Engineer: The target is a zinc ribbon domain-containing protein from Bacillota, possibly a single domain of it: MSEHLVRLIPRLHTYRTNEASARAAVLALQKCVKAEEISFFQSGQVEFFDCGSALNHISCPRCGAAVPLDWWQQKMDEHYKSDHFFVLEEDMPCCSKTVSLNDLRYEAPCGFASLCFTVRDPEEAVGQEAVECLSERFGILFRTVEAVY

The starting minibinder has 93 residues: NVIERLNEIDFENVGEWKRFFERLYREYERKLERYGGESERKRELYEDILETIEKILELLEELENETGSKFLRHLIETRIEKRVEHLMRLIAQ

Here is the predicted structure of the unmutated complex.
């Protein structure tokens, strides 16, 4: 039996908060989402939250061209050399424009963040209400990344 | 205790962990054979445990075969850790 994780992460990958605020946000999420568990994770560094094995396509947000997965892997390695991520800007192979790795169009969605709220095995799809709950609480935009394990 | 051992998961000796999960797989295969007919709940639980161990073994193989990419090694390790967490929850039932 697989586990379904719906992760709610800030669009700003370096955004961090304090433990009390994160715990209060978990309590707020519990009021709008029914799931086996709701938790948070925060790192002093930027982490990558993948979609499990579902990632099969990446495209450039500037020109729409497909991004080769082996190019992406190489760039991820280059940016991960100190066992964490810092600067995410890269020059795109398709159009030469500078793009953050966090702004690539990942299918299925992936993301970079320092703060992550996880909804484990939700009873129903985690919708816009949960995203808005966190976005309003923190005053910044959140988005979802889903993974199946 | 199995849960205590699982909490010690690390990637310093992948081969040791592969052997551990292979032994654990065989143990639950025997439990499924012996006790799986007693209830649907027990049968489903043992089947879920076996499936989860299978996925962990596949990821450990991928980890052994990954050369030169720190990012990919980290990604695989994270996936293993998540599945081990799930396995611990199943075994604790």
């Amino acid at each position: 039996m697989s586990e379904h994780l719906v992760r709610l992460i800030p669009r700003l990958h370096t955004y961090r908060t304090n433990e009390a605020s994160a715990r209060a946000a978990v309590l707020a999420l519990q009021k709008c989402v029914k799931a086996e568990e709701i938790s948070f994770f925060q790192s002093g560094q930027v982490e990558f939250f993948d979609c499990g094995s579902a990632l099969n396509h990446i495209s450039c947000p500037r020109c729409g061209a497909a991004v080769p997965l082996d190019w992406w892997q190489q760039k991820m390695d280059e940016h991960y050399k100190s066992d964490h991520f810092f600067v995410l800007e890269e020059d795109m192979p398709c159009c030469s424009k500078t793009v953050s790795l966090n702004d690539l169009r990942y299918e299925a969605p992936c993301g970079f963040a320092s703060l992550c709220f996880t909804v484990r095995d939700p009873e129903e799809a985690v919708g816009q209400e949960a995203v808005e709950c966190l976005s309003e609480r923190f005053g910044i935009l959140f988005r979802t990344v889903e993974a199946v394990y | 205790n199995v849960i205590e051992r699982l909490n010690e998961i690390d990637f310093e000796n992948v081969g040791e962990w592969k052997r551990f999960f292979e032994r654990l797989y065989r143990e639950y295969e025997r439990k499924l054979e012996r006790y799986g007919g007693e209830s649907e709940r027990k049968r489903e639980l043992y089947e879920d445990i076996l499936e989860t161990i299978e996925k962990i073994l596949e990821l450990l193989e991928e980890l052994e075969n990954e050369t030169g990419s720190k990012f990919l090694r980290h990604l695989i390790e994270t996936r293993i850790e998540k599945r081990v967490e799930h396995l611990m929850r199943l075994i604790a039932q």

Where does it sit?

Analyst: All structures and outcomes here are predicted, and none is measured. The binder mainly uses helix 4, which meets a largely hydrophobic target patch (F48, W72, M76, Y80, F85) beside acidic D77. It continues past the target's D50 loop to Y149 and the N-terminus.

Engineer: Binder F71 fills that patch, and binder R79 forms a salt bridge with target D50. Does F71L/R79Q weaken or strengthen binding?

Analyst: It greatly weakens predicted binding. No reliable placement emerges. Losing either the ring or the charge could be responsible.

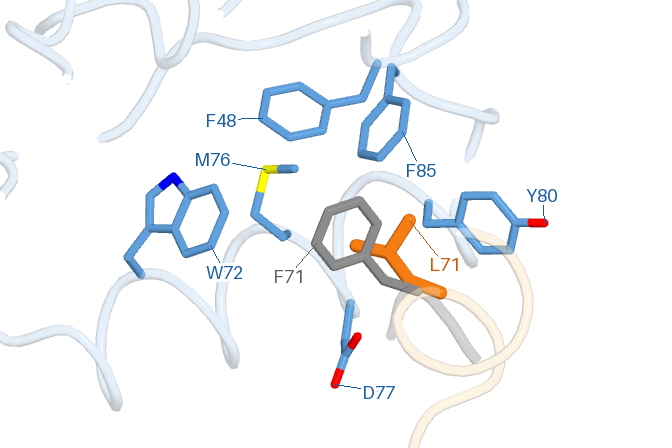
F71L with target F48, W72, M76, D77, Y80 and F85, showing the old side chain in gray, the new in orange and target residues in blue. Only one of the repeated predictions is pictured each time, with dashes for its possible hydrogen bonds; the description keeps to bonds found in a majority of the models.

Engineer: Binder S69 hydrogen-bonds to target D77, and binder R83 to the backbone of target Y149. Is binding stronger or weaker with S69R/R83W?

Analyst: Neither; it is predicted to be about equal, so the starting design stays. R69 only grazes target Q73 and D77, while W83 rests against Y149. A new hydrogen bond from binder H86 to target E3 may help offset those lost.

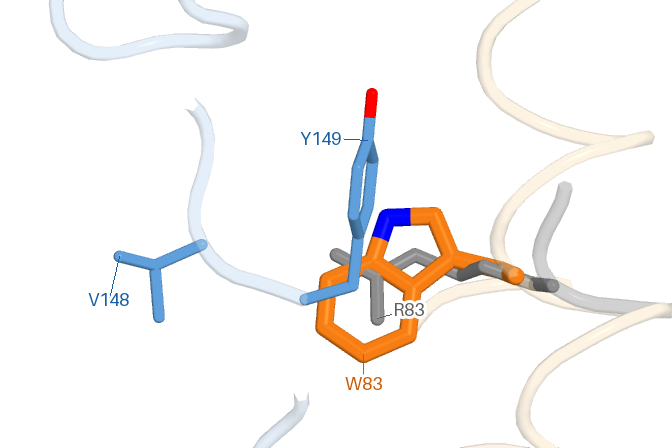
R83W with target V148 and Y149.

Engineer: Binder K70 and F71 both touch target Y80 and hydrogen-bond to D77 through their backbones. What does K70E/F71L do to target engagement?

Analyst: Engagement is expected to be far weaker, with no dependable pose. F71L recurs, which casts suspicion on it, though glutamate near target D77 could also hurt.

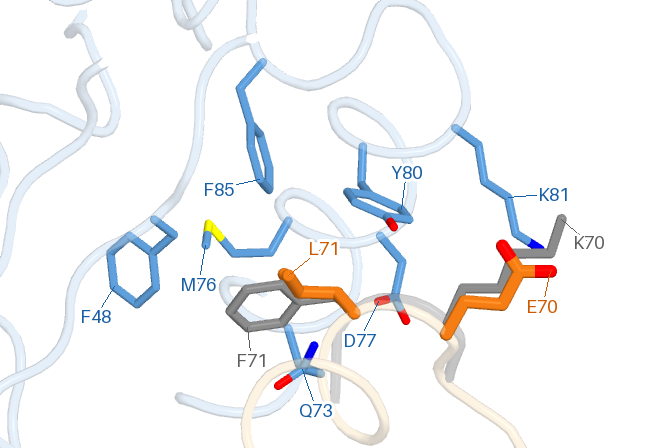
K70E/F71L with target F48, M76, D77, Y80 and K81.

Engineer: Binder H74 hydrogen-bonds to target Y80, and binder H86 touches target E3. Should changing them along with the D77 partners, as S69T/K70I/H74A/H86N, be avoided?

Analyst: Not necessarily; the prediction is neutral, and the set is not kept. T69 touches target D77, I70 meets Y80 and K81, A74 retains Y80 contact, and N86 hydrogen-bonds to M1's backbone. Neither histidine seems essential in this combination.

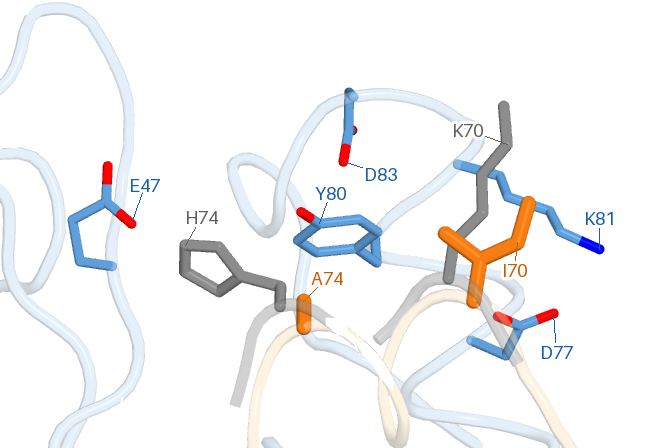
K70I/H74A with target E47, D77, Y80 and K81.

Engineer: Is the binder improved by K70A alone, trimming the lysine that lies against target Y80?

Analyst: It appears so, and this becomes the working design. A70 keeps the backbone bond to target D77 and touches Y80 and K81. Binder R79 shifts its hydrogen bond from the backbone of target G52 to that of S53. Removing positive charge near K81 may help; if so, something masks that benefit in the K70I design.

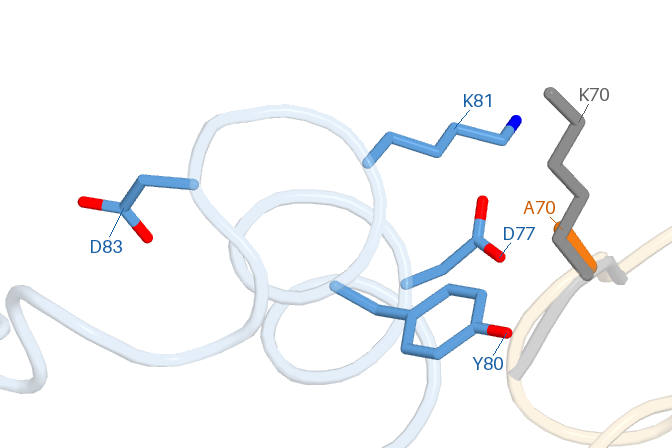
K70A with target D77, Y80, K81 and D83.

Engineer: Binder R79 now holds target D50, G52 and S53. Does R79K make binding less effective?

Analyst: Yes, less effective in the prediction. Lysine keeps the D50 salt bridge but loses the other loop contacts. Arginine's broad, hydrogen-bonding tip apparently supplies more than charge.

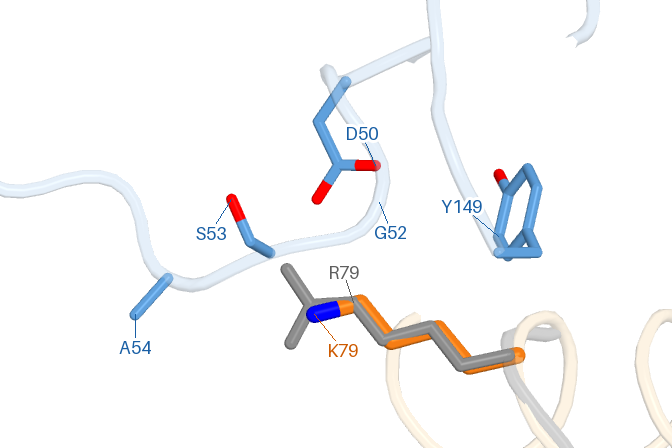
R79K with target D50, G52, S53 and A54.

Engineer: S69I/F71V/R79Y/K82R alters the binder's contacts with D77, the patch and D50, plus a lysine touching target Y149 near R7. Does it weaken or strengthen binding?

Analyst: Modelled binding weakens sharply. V71 loses target F48, W72 and F85, while I69 touches D77 without a hydrogen bond. Y79 trades the D50 salt bridge for a hydrogen bond, and R82 pairs with target E3 but approaches positive R120. The underfilled patch is one plausible cause among several.

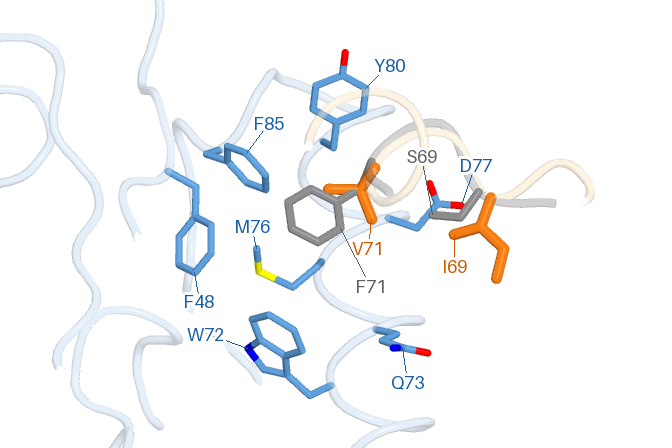
S69I/F71V with target F48, W72, M76, D77, Y80 and F85.

Engineer: Binder D48 hydrogen-bonds to the backbone of target M1, while F71 occupies the patch. Stronger or weaker with D48E/F71Q?

Analyst: Much weaker, as computed, with no trustworthy placement. Polar glutamine probably suits the hydrophobic patch poorly, although D48E may contribute.

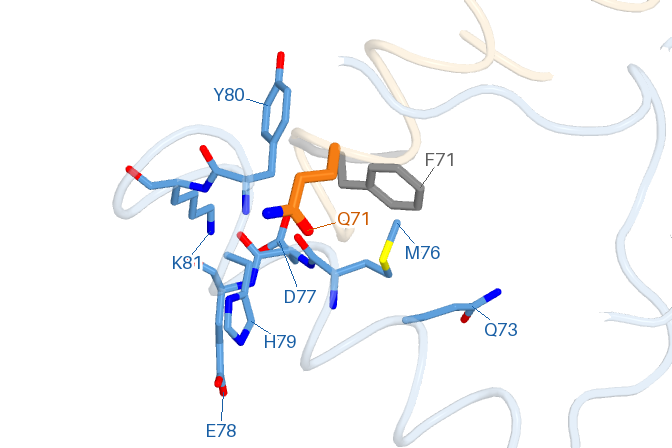
F71Q laid onto the earlier design's pose, with target Q73, M76, D77 and Y80.

Engineer: Binder R34 and V84 make no lasting target contact, S69 bonds to target D77, and R83 touches Y149. What consequence do you predict for R34E/S69Y/R83Y/V84T?

Analyst: Probably stronger engagement, and all four join K70A in the working design. Y69 lies across target Q73, Q74 and D77, and Y83 against Y149. Aromatic packing may help, as may effects within the binder, but no single substitution can take the credit.

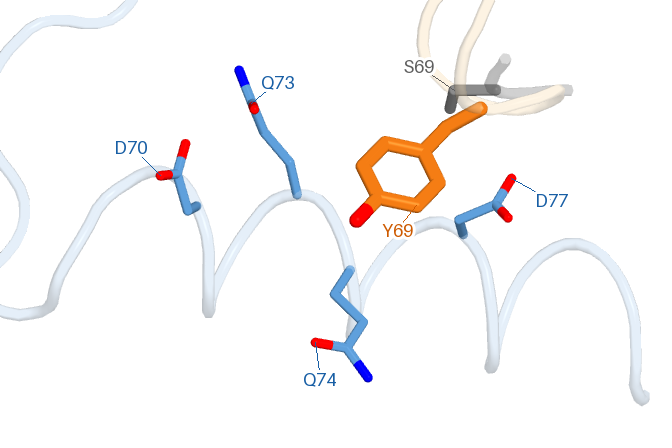
S69Y with target D70, Q73, Q74 and D77.

Engineer: Binder E51 currently has no persistent target contact. Should E51Q be avoided?

Analyst: Not necessarily; it is predicted to be neutral and is not carried forward. Glutamine finds no steady partner either, which probably explains the indifference.

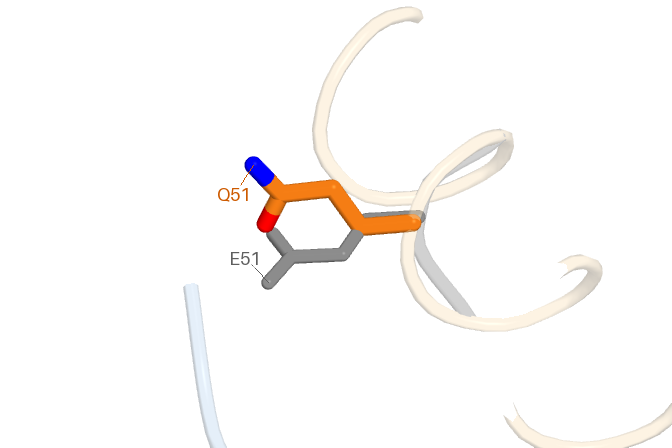
E51Q, with no target residue close enough to draw.

Engineer: Binder Y69 covers target Q73, Q74 and D77. Does Y69E improve the binder?

Analyst: It appears not; predicted binding worsens greatly, and the pose becomes uncertain. Repulsion between the new carboxylate and target D77 is the likely reason.

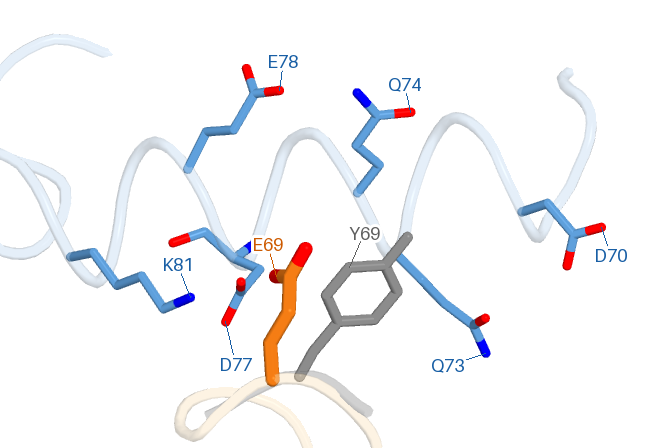
Y69E laid onto the earlier design's pose, with target D70, Q73, Q74, D77 and E78.

Engineer: Binder A70 and F71 sit at the patch, Y83 touches target Y149, and R89 forms salt bridges with target E3 and E37. Does A70Y/F71M/Y83V/R89E make binding less effective?

Analyst: Yes, far less effective by prediction. Without a credible pose the cause is unclear, but losing the F71 ring and facing two target acids with glutamate are both suspects.

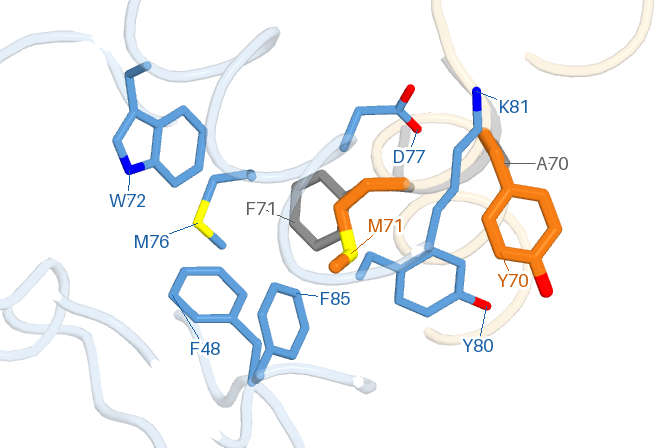
A70Y/F71M laid onto the earlier design's pose, with target F48, W72, M76, D77 and Y80.

Engineer: Binder Y69 lies along the target's D77 helix, and R79 holds its D50 loop. Does Y69R/R79I weaken or strengthen binding?

Analyst: It weakens modelled binding. R69 touches only target D77, I79 touches D50 without a salt bridge, and binder F71 loses target W72. Since arginine at 69 appears in an earlier neutral design, R79I seems the likelier cause.

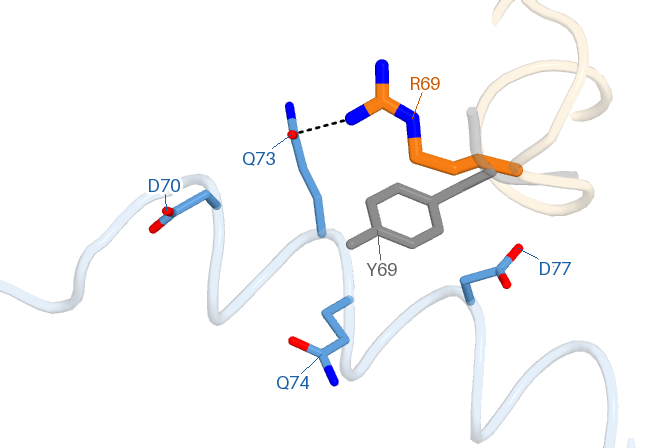
Y69R with target D70, Q73, Q74 and D77.

Engineer: A70R/F71V/R79L/H86Y changes the binder at the patch and the D50 loop, plus a histidine touching target M1 and E3. Stronger or weaker?

Analyst: Far weaker in the prediction, with no convincing bound arrangement. Giving up both F71 and R79 probably matters, though the four effects cannot be separated.

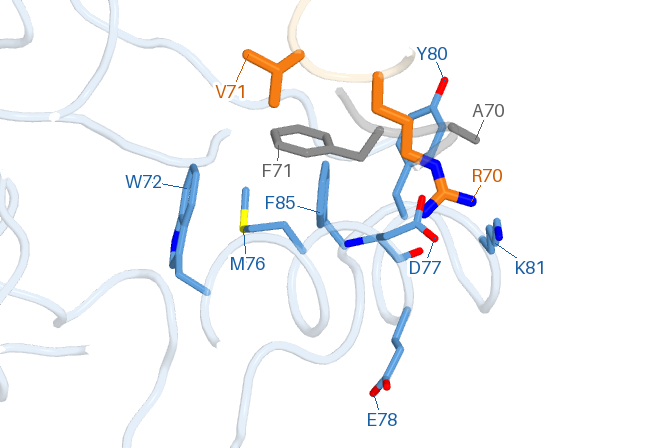
A70R/F71V laid onto the earlier design's pose, with target W72, M76, D77, Y80 and K81.

Engineer: Binder L75 rests against target F48. What do you expect from L75W?

Analyst: Probably weaker engagement. W75 touches target F48 and W72 and hydrogen-bonds to D50, but binder R79 loses its D50 salt bridge and S53 contacts. The bulky ring seems to gain contacts at the expense of more useful ones.

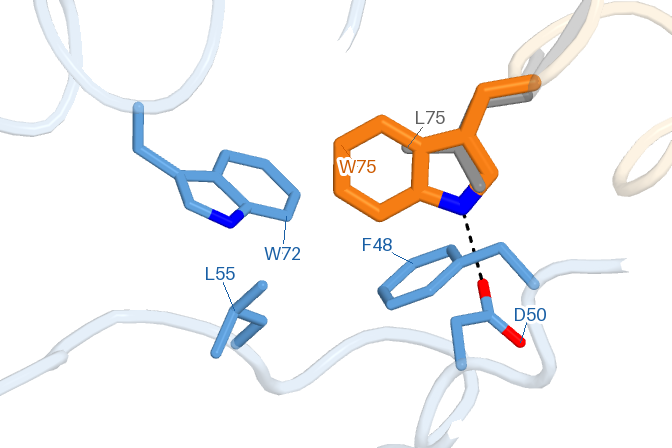
L75W with target F48, D50, L55 and W72.

Engineer: Binder T52 has no regular target partner, while Y69 touches target Q73, Q74 and D77. Should T52V/Y69S be avoided?

Analyst: No, it boosts predicted binding, and both enter the working design. S69 regains its hydrogen bond to target D77, and binder H86 adds one to the backbone of target Y149. V52 has no steady target contact but might stabilize the binder's fold. Either substitution could explain the gain.

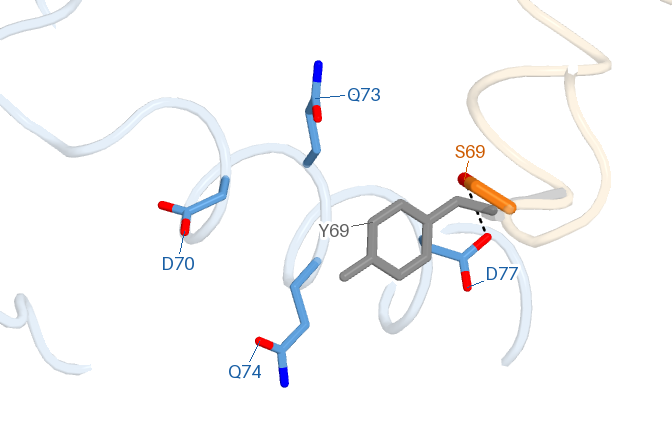
Y69S with target D70, Q73, Q74 and D77.

Engineer: Which design is best overall?

Analyst: That last one, with a confidently modelled interface and far better predicted binding than the start. It carries R34E/T52V/K70A/R83Y/V84T: NVIERLNEIDFENVGEWKRFFERLYREYERKLEEYGGESERKRELYEDILEVIEKILELLEELENETGSAFLRHLIETRIEKYTEHLMRLIAQ

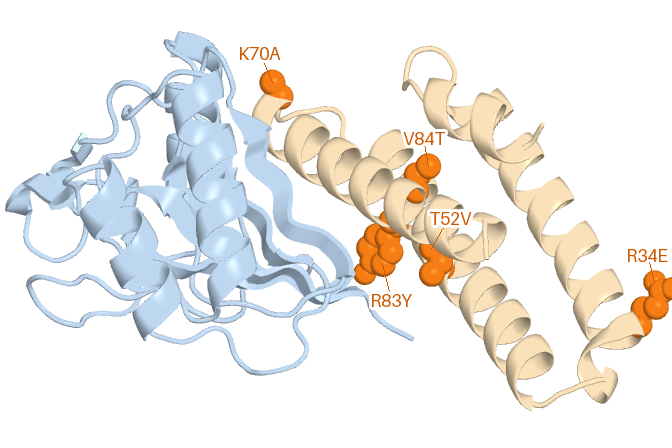
The final complex, with the target pale blue, the binder pale orange and side chains that differ from the start as orange spheres.

Engineer: What does this target want from a binder?

Analyst: The predictions favor phenylalanine at binder position 71 to fill the hydrophobic patch. Every design replacing it fares far worse, though each also carries other substitutions. They favor arginine at 79, which engages both target D50 and the neighboring backbone, and leucine over tryptophan at 75, apparently leaving that arginine room.

Beside target D77, they favor alanine over lysine at binder position 70, and serine at 69, where tyrosine is also accommodated. At the other end, the best design sets Y83 against target Y149 and R89 against target E3 and E37, though neither contribution is isolated. The predictions argue against glutamate at 69, extra bulk at 75, and giving up F71 or R79, even for a similar side chain.